# Design review: a minibinder for a KANL3/Tex30 hydrolase-like protein

## The starting design and how it sat

The starting design was this 65-residue minibinder: MVTEEERKYLYNKFLEIFKDMGLPTDNVDEYVDQFLKEYPDDDPEDILNYAEEFFFDYSKNPDIF

Its target was a KANL3/Tex30 alpha/beta hydrolase-like domain-containing protein from Gammaproteobacteria, represented by a sequence that may be a single domain: MELIYNGPVDGPLFVFAHGAGAPASADFMETIAKGLALQGIRVARFNFPYMQQRVDNGTRRPPERAPKLIAQYQQLIASIDQPMVIGGKSMGGRMASLVASDPTTDELSVNSKIKGIACLGFPFHPANKPETLRTEHFPLIKQAVFIAQGERDKLGSKEDVASYGLPDNIEWLWLEDGDHDLKPRVKSGFTHQAHLQKTIISMAEFIKKALL

Backbone model:
């Protein structure tokens, strides 16, 4: 997996995974990566193999199952000889959280390099199955966790998340009226740009703190 | 294994998603085939959930597909 870099070479490293349907070069990913770079973060973006096939060849392959994505992320982290924060957008953030909780990550001596987990729009449940929670692994994560979440996120709203029984090691940033992309409705009085900037600032602070 | 009836159900649901999101509809069959290939043992409703999550991202970045 090739890395796409932004930010200062000696900056704190964030390895940033894409969501299910959009590549590392998508507008959301690029906005966050460039914003973090301006905050002094070294951002490394990558495409999972299924997405790289789409980028290279136009194939319409959906995501591989979680065990394969986890293994691919573990292999990428193993190839990087410095401490890092890992994370991503939606699916990418969920895969990062599963990597941090996976016993194979400990067995490969990869988990000691992971100093924090940062997620943007965590997909707590499928849209059609709000009772099917993807939260059982959170108690196994020993690192600090940052989650930036839209209050109206259909995959986990602020109102609903309060009932999930999540552990206390999560630093939350709730974006008012934000959807799954942290985007507010036009009439809310908030803008997508302002929400993304707030996210960038808070996330950069988290990354710097985790890597001290 | 997916039946012909189940495949037709998925096609119609994918078509609805594409229309609702304003996506080109000329490759819906190809996406259905790819999802069935990747998730051969899953129920059609679960496959539909995976597709909705996938196409939500896609609809925000349609010039990438």
């Amino acid at each position: 997996m090739e890395l796409i870099y932004n930010g200062p070479v000696d900056g704190p490293l964030f390895v940033f995974a894409h969501g299910a349907g959009a590549p590392a070069s998508a507008d959301f990913m690029e906005t966050i990566a460039k914003g973090l770079a301006l905050q002094g973060i070294r951002v490394a973006r990558f495409n999972f193999p299924y997405m790289q096939q789409r980028v290279d060849n136009g194939t319409r392959r959906p995501p591989e199952r979680a065990p394969k994505l986890i293994a691919q992320y573990q292999q990428l982290i193993a190839s990087i000889d410095q401490p890092m924060v890992i994370g991503g957008k939606s699916m990418g953030g969920r895969m990062a959280s599963l990597v941090a909780s996976d016993p194979t990550t400990d067995e490969l001596s990869v988990n000691s390099k992971i100093k924090g987990i940062a997620c943007l729009g965590f997909p707590f449940h499928p849209a059609n199955k709000p009772e099917t929670l993807r939260t059982e692994h959170f108690p196994l994560i020993k690192q600090a966790v940052f989650i930036a979440q839209g209050e109206r996120d259909k995959l986990g709203s602020k109102e609903d998340v309060a009932s999930y029984g999540l552990p206390d090691n999560i630093e939350w940033l709730w974006l008012e009226d934000g959807d799954h992309d942290l985007k507010p409705r036009v009439k809310s009085g908030f803008t997508h740009q302002a929400h993304l900037q707030k996210t960038i600032i808070s996330m950069a602070e988290f990354i710097k703190k985790a890597l001290l | 294994m997916v039946t012909e009836e189940e495949r037709k159900y998925l096609y119609n649901k994918f078509l609805e998603i594409f229309k609702d999101m304003g996506l080109p509809t000329d490759n819906v069959d190809e996406y259905v085939d790819q999802f069935l290939k990747e998730y051969p043992d899953d129920d059609p409703e679960d496959i539909l959930n995976y597709a909705e999550e996938f196409f939500f991202d896609y609809s925000k970045n349609p010039d990438i597909f």

Every structure and binding outcome described here was computed, and none was measured.

The binder engaged the target mainly through two helices. Helix 2 and its flanking loops followed the target loop from Arg60 to Arg65. Binder residues Asn27, Glu30, Tyr31 and Gln34 gathered around target Arg60, while binder Phe35, Glu38 and Tyr39 rested on target Pro62. The binder's Glu30, Glu38 and Asp42 formed salt bridges with target Arg60, Arg61 and Arg65, respectively.

On helix 3, Asp46, Glu53 and Asp57 paired in turn with target Lys129, Arg134 and Lys89, and binder Phe54 lay against target Ala20, Gly21 and Pro63. The binder's C-terminal tail reached target Pro23 and Arg54.

Each mutant was made from the best design so far, the incumbent, and compared with it. All substitutions were in the binder.

## Along the target's Arg60 to Arg65 loop

Phe35Tyr is best thought of as a downgrade to predicted binding. The original ring, on helix 2, sat against target Pro62, and the mutant could not be placed reliably on the target. Tyrosine adds only a hydroxyl, so the site may have lacked either room or a hydrogen-bond partner for that group.

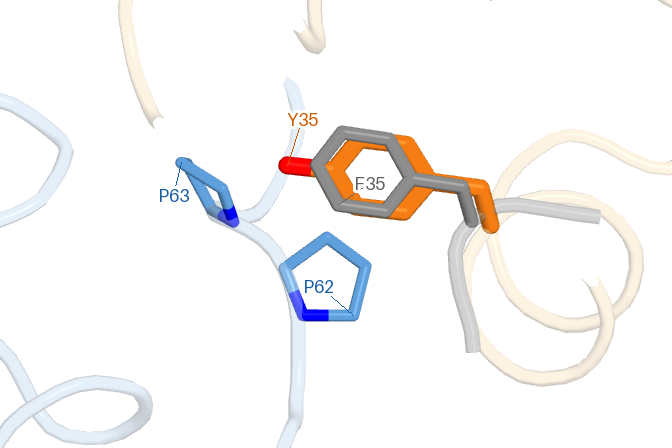
Phe35Tyr beside target Pro62 and Pro63, with the old side chain in gray, the new one in orange and target residues in blue. Here and below, any dashes link polar atoms that lie close in one sampled model; a bond that most other predictions lack is treated as absent in the text.

The Tyr39His + Lys60Gly mutant's predicted affinity fell sharply. Tyr39, in the loop after helix 2, had touched target Pro62 and Arg65 and hydrogen-bonded to the backbone of Pro63. Binder Lys60, on helix 3, had only grazed target Asp179 and Asp181. No dependable pose emerged. Histidine may have been too short to replace tyrosine, or glycine may have loosened the helix.

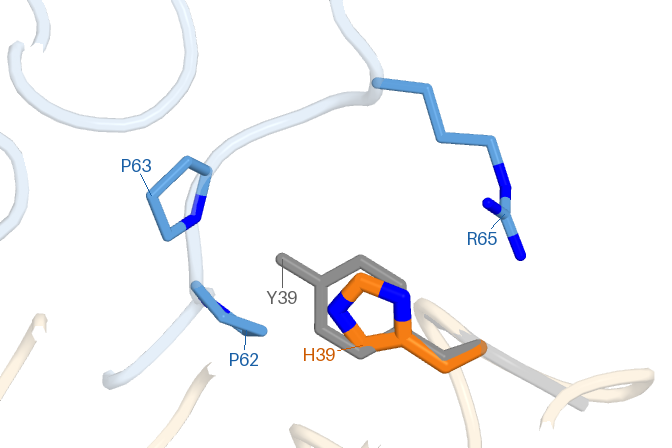
Tyr39His laid onto the earlier design's pose, near target Pro62, Pro63 and Arg65.

The binder carrying Glu30Phe + Phe35Ile was predicted to underperform the incumbent by a wide margin. These helix 2 changes removed both the acid paired with target Arg60 and the flat ring on target Pro62. Either loss could have mattered, and the model offered no trustworthy arrangement of the new side chains.

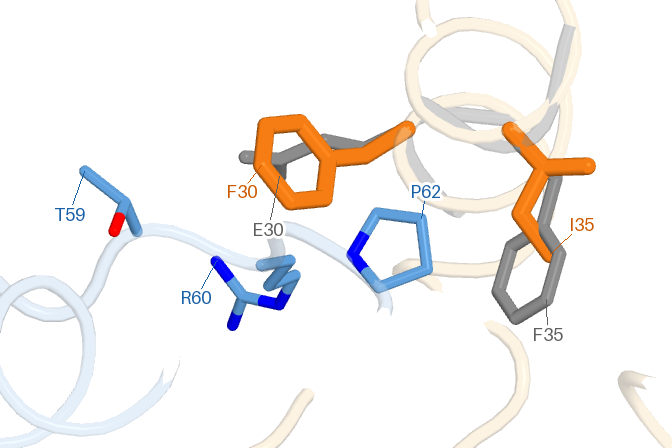
Glu30Phe + Phe35Ile laid onto the earlier design's pose, with target Thr59, Arg60 and Pro62.

## The target's Gly19 to Pro23 loop

Asp57Asn amounted to a downgrade in modelled binding. From helix 3, Asp57 had hydrogen-bonded to the backbone of target Ala20 and Gly21 and formed a salt bridge with Lys89. The mutant's placement was uncertain. Since asparagine is similar in size but neutral, the charge probably mattered, even with the target's acidic Asp181 nearby.

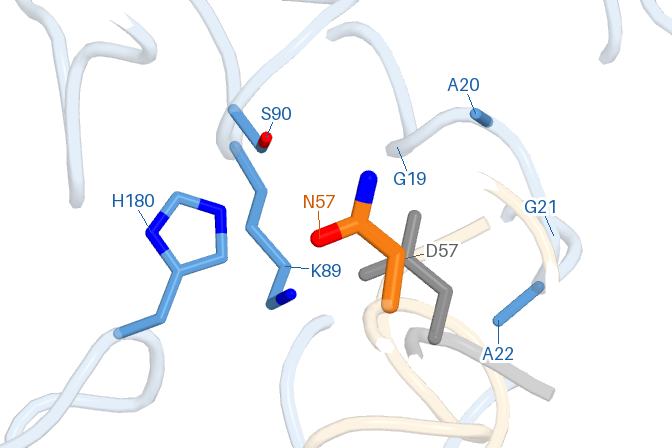
Asp57Asn laid onto the earlier design's pose, among target Gly19 to Ala22, Lys89, Ser90 and His180.

For Glu30Asp + Ile64Phe, predicted affinity was roughly maintained, and the incumbent stayed. The shorter Asp30 kept the salt bridge to target Arg60 but no longer lay against it. In the tail, Phe64 touched target Pro23, Arg54 and Val55, whereas Ile64 had touched Pro23 and hydrogen-bonded to Arg54 through its own backbone. Both changes may have been harmless, or their effects may have cancelled.

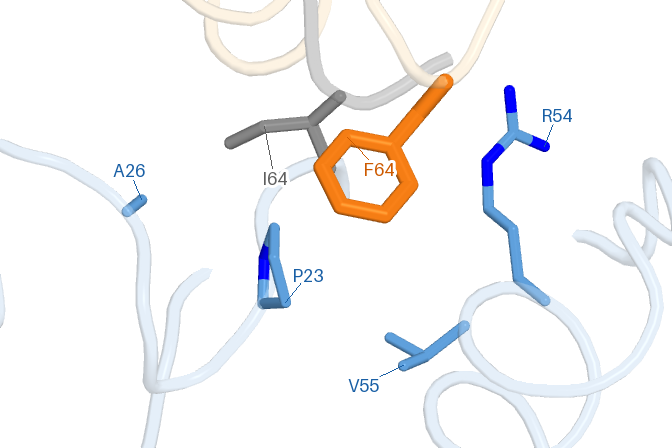
Ile64Phe beside target Pro23, Ala26, Arg54 and Val55.

## The target loops around Pro62 and Pro126

With Tyr39Val + Asn49Tyr, the binder fell far short of the incumbent in computed binding. Valine could not supply Tyr39's side-chain hydrogen bond to target Pro63. On helix 3, a bulky ring replaced Asn49, which had touched target Pro126 and hydrogen-bonded to Asn128. Lost contact and crowding were both plausible causes, but there was no reliable complex to inspect.

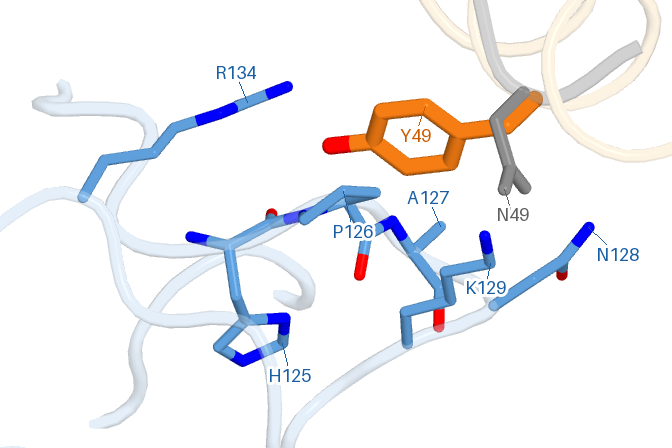
Asn49Tyr laid onto the earlier design's pose, beside target His125 to Lys129 and Arg134.

Tyr39Phe counted as a downgrade to predicted binding. It kept the ring that had met target Pro62 and Arg65 and removed only the hydroxyl. Although the resulting pose was unresolved, the comparison suggested that the hydrogen bond to the backbone of target Pro63 helped hold this binder loop in place.

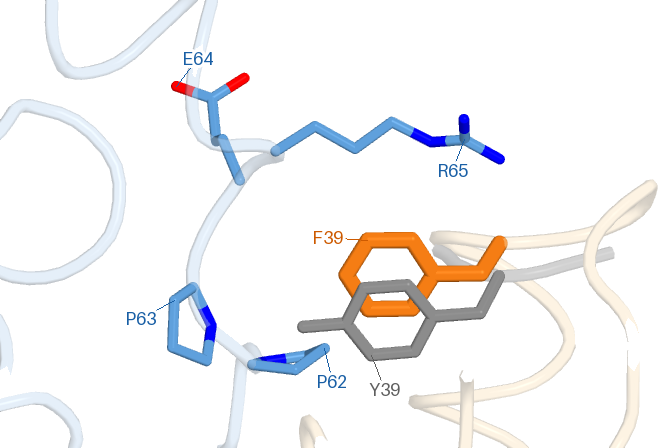
Tyr39Phe alongside target Pro62, Pro63, Glu64 and Arg65.

The Tyr31Gln + Asp46Ile mutant's expected affinity decreased. Tyr31 on helix 2 had leaned on target Arg60, and Asp46 on helix 3 had paired with target Lys129. The mutant gave up an aromatic surface and a charge together, and no convincing pose was found, so neither substitution could be blamed alone.

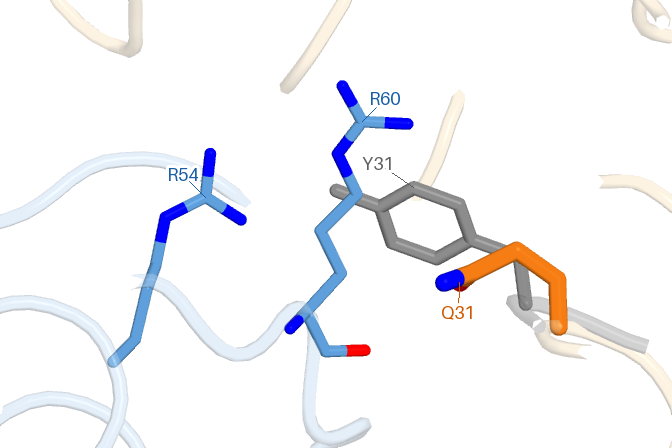
Tyr31Gln near target Arg54 and Arg60.

Glu52Tyr can be read as an upgrade to predicted binding, and it became the incumbent. Glu52 on helix 3 had scarcely reached target Ala127, while the tyrosine settled against it. A ring probably covers alanine's small nonpolar side chain better than a carboxylate, which prefers water. Elsewhere, binder Tyr39 lost its contact with target Arg65.

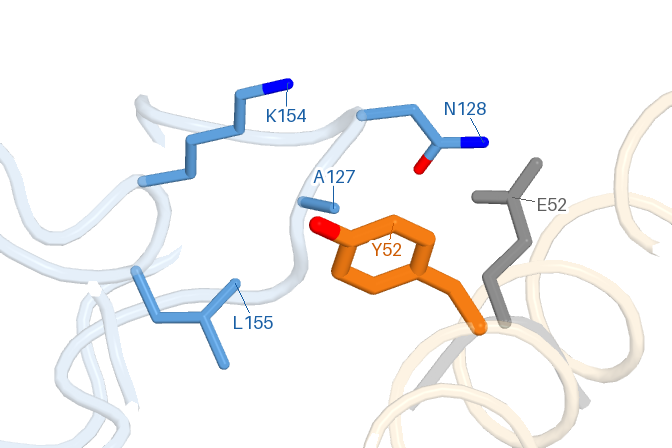
Glu52Tyr with target Ala127, Asn128, Lys154 and Leu155.

Computed affinity for Gln34Glu + Asn49Asp increased, and both substitutions were carried forward with Tyr52. Binder position 34 lay against target Arg60 before and after. Asp49 stayed on target Pro126 and exchanged hydrogen bonding to Asn128 for contact and a salt bridge with Lys129. That pairing was a plausible source of the gain, though both new acids sat near positive target residues and either could have helped.

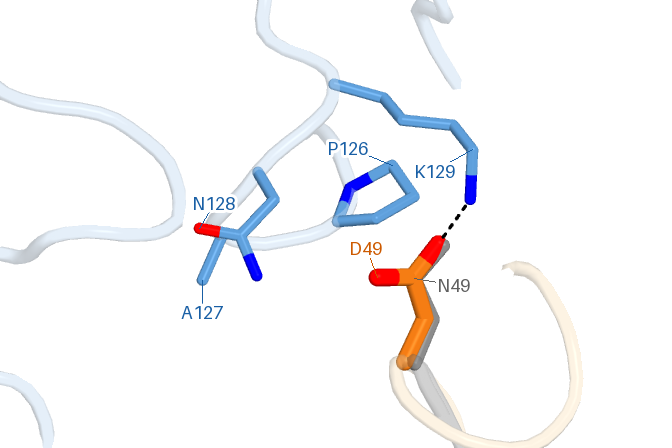
Asn49Asp beside target Pro126, Ala127, Asn128 and Lys129.

## Target Arg60 and the Pro126 to Arg134 surface

The binder carrying Glu30Lys greatly underperformed the incumbent in predicted binding. Lysine still lay against target Arg60, but a salt bridge had become a meeting of positive charges. Binder Tyr39 regained target Arg65, and binder Phe65 lost target Arg54. The charge reversal was the likeliest cause, consistent with the tolerance of the earlier mutant containing Asp30.

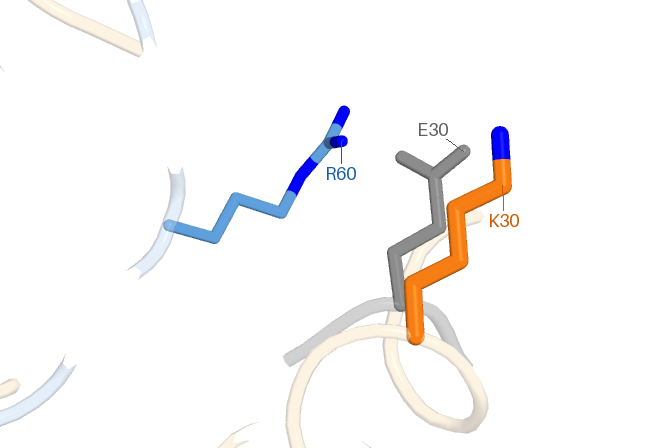
Glu30Lys next to target Arg60.

Asp49Met represented a large downgrade in modelled binding. Methionine kept contact with target Pro126 and reached Arg134, but gave up the salt bridge to Lys129. Meanwhile, target Arg54 lost binder Tyr58 and gained binder Phe54 as a neighbour. Nonpolar bulk apparently could not replace a small polar residue here, a reading that also fitted the mutant containing Tyr49.

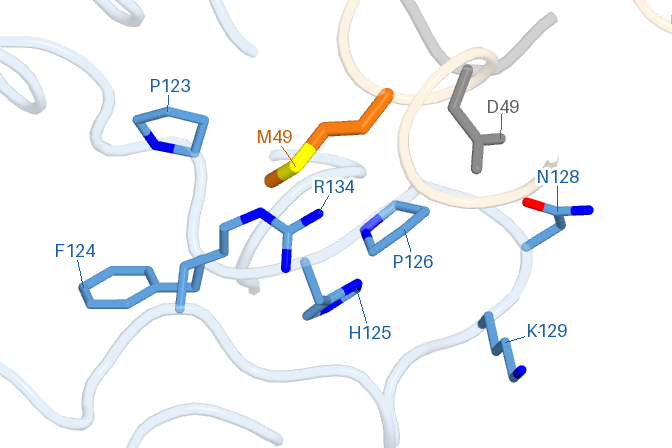
Asp49Met among target Pro123 to Pro126, Asn128, Lys129 and Arg134.

The Tyr52Ile mutant's predicted affinity decreased. Where tyrosine had rested on target Ala127, isoleucine only brushed Ala127 and Asn128. Other contacts shifted too: binder Asp49 gained a hydrogen bond to target Asn128, while binder Phe56, Asp57 and Asn61 drew away from target Asp181, Ala22 and Ala26, respectively. Hydrophobicity alone seemed insufficient at position 52 without the ring's reach.

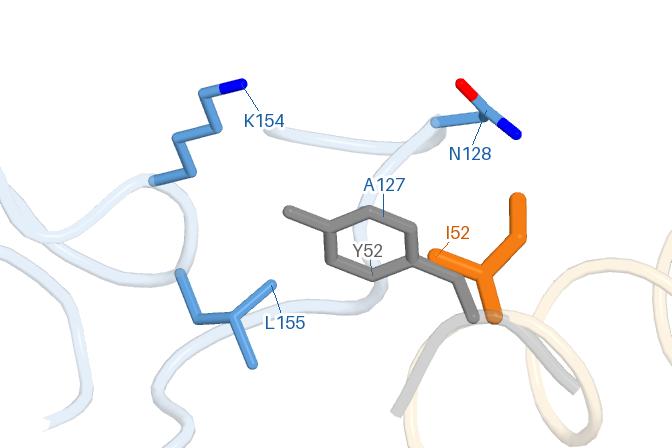
Tyr52Ile with target Ala127, Asn128, Lys154 and Leu155.

With Glu45His + Glu53Met, both on helix 3, the binder was predicted to trail the incumbent badly. Position 45 made only glancing contact with target Lys129 in either form. Met53 stayed against target Leu155 but lost the salt bridge to Arg134, and new tail contacts with target Pro23, Ala26 and Met51 did not compensate. The lost bridge was the stronger suspect, although it was not tested alone.

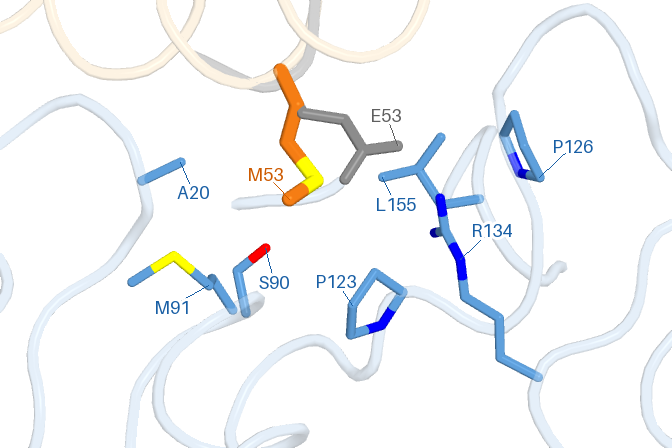
Glu53Met amid target residues including Pro123, Pro126, Arg134 and Leu155.

## Around target His180 and Arg54

Phe56Met + Phe65Trp amounted to an upgrade in predicted binding, and both were carried forward. On helix 3, Met56 kept the contact with target His180 and let go of Asp181. In the tail, Trp65 only skimmed target Arg54, where Phe65 had rested on Arg54 and Gly58. These reduced contacts did not explain the gain.

Changes elsewhere may have contributed. Binder Tyr31 and Tyr58 gained hydrogen bonds to target Arg54, and Tyr58 also met target Gly21, though binder Asn61 left target Ala26. Neither substitution could be credited separately.

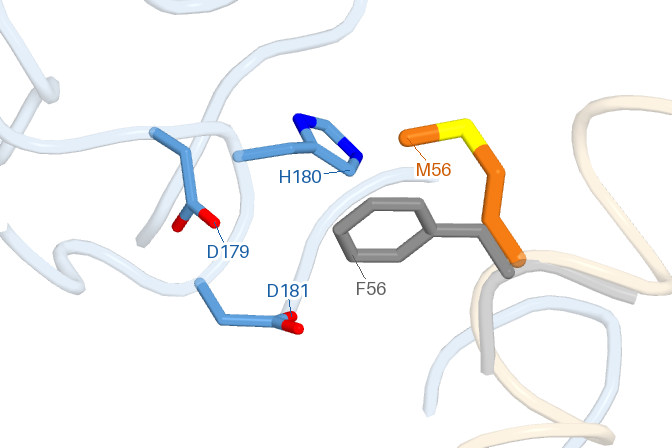
Phe56Met beside target Asp179, His180 and Asp181.

## The target's arginines and Pro62

The Tyr31Phe + Glu38Gly mutant's computed affinity decreased. Phe31 remained on target Arg60 but had no hydroxyl to offer Arg54, which also lost its hydrogen bonds with binder Tyr58 and Ile64. Gly38 gave up the salt bridge to target Arg61 and most of the contact with Pro62. Either set of losses, or glycine's tendency to destabilize a helix, could have been responsible.

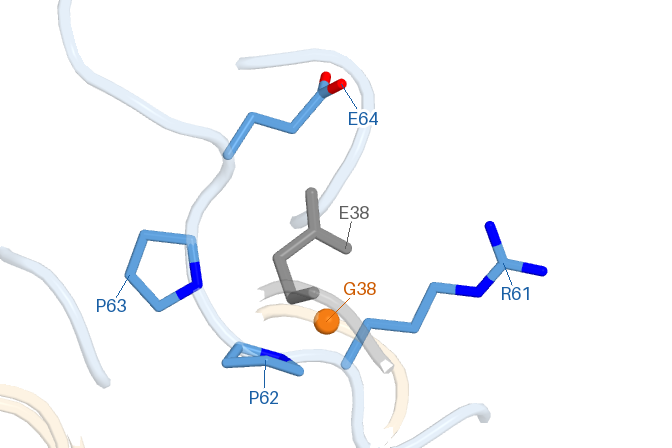
Glu38Gly alongside target Arg61, Pro62, Pro63 and Glu64.

The binder carrying Glu34Val + Glu53Gln fell far below the incumbent in modelled binding. Val34 touched target Pro62 as well as Arg60, but binder Glu30 and Tyr31 no longer lay against Arg60, and Tyr31 lost its bond to target Arg54. Gln53 kept target Leu155 and lost the salt bridge to Arg134, which paired with binder Asp49 instead. Together with the Met53 mutant, this suggested a need for charge at position 53, although the disturbance along helix 2 may also have counted.

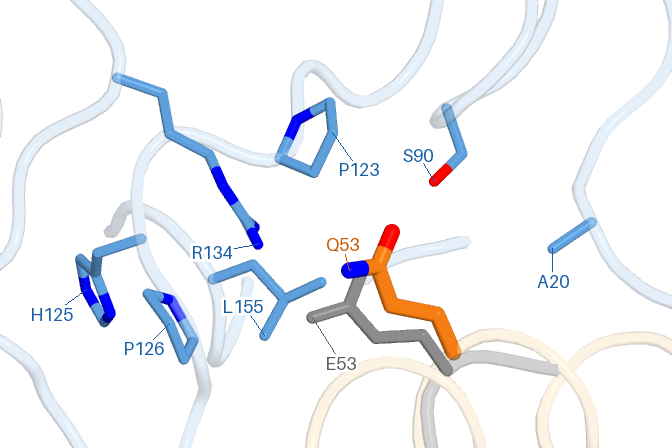
Glu53Gln amid target residues including His125, Pro126, Arg134 and Leu155.

Phe35Leu is best regarded as a large downgrade to predicted binding. Leucine kept the site nonpolar but removed the ring facing target Pro62, and the mutant had no well-defined placement. Aromatic faces often stack favorably on proline. The leucine, isoleucine and tyrosine mutants were all consistent with a site suited to a flat ring without a polar tip.

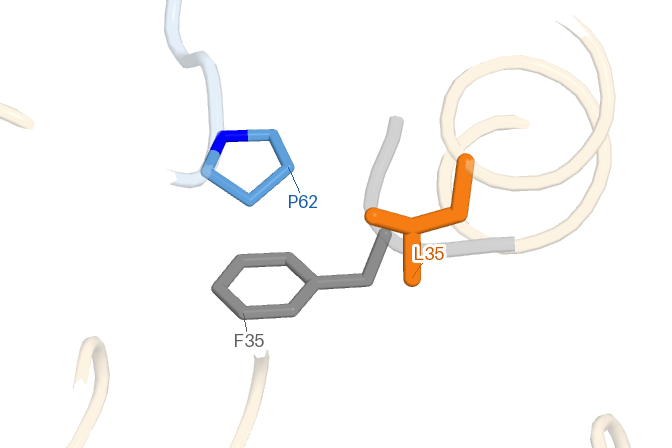
Phe35Leu next to target Pro62.

## The whole interface

The best design combined Gln34Glu + Asn49Asp + Glu52Tyr + Phe56Met + Phe65Trp. It was predicted to bind far better than the starting design, and its interface was modelled with confidence.

Its sequence was: MVTEEERKYLYNKFLEIFKDMGLPTDNVDEYVDEFLKEYPDDDPEDILDYAYEFFMDYSKNPDIW

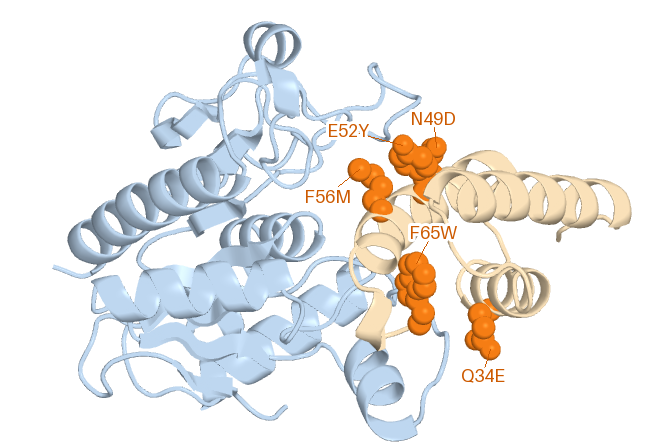
The whole final complex, with the target in pale blue, the binder in pale orange and side chains that differ from the start as orange spheres.

The predictions favored acidic binder residues facing the target's positive charges: Glu30 opposite Arg60, Asp49 opposite Lys129 and Asp57 opposite Lys89, each supported by a single substitution. Glu53 opposite Arg134, Glu38 opposite Arg61, Asp46 opposite Lys129 and Glu34 beside Arg60 fitted the same pattern, on evidence from paired substitutions only.

They also favored particular rings against the target's loops: binder Phe35 on Pro62, Tyr39 with its hydroxyl available to the Pro63 backbone, and Tyr52 reaching Ala127. Less directly, they supported binder Tyr31 as a hydrogen-bond partner for target Arg54. Binder position 56 and the tail appeared more open to change, with Met56 and Trp65 favored as a pair.

The changes to avoid, by these predictions, were placing a positive charge at binder position 30, neutralizing the salt-bridging acids, replacing the rings at 35 or 52 with branched aliphatic side chains, and treating phenylalanine and tyrosine as interchangeable at 35 or 39.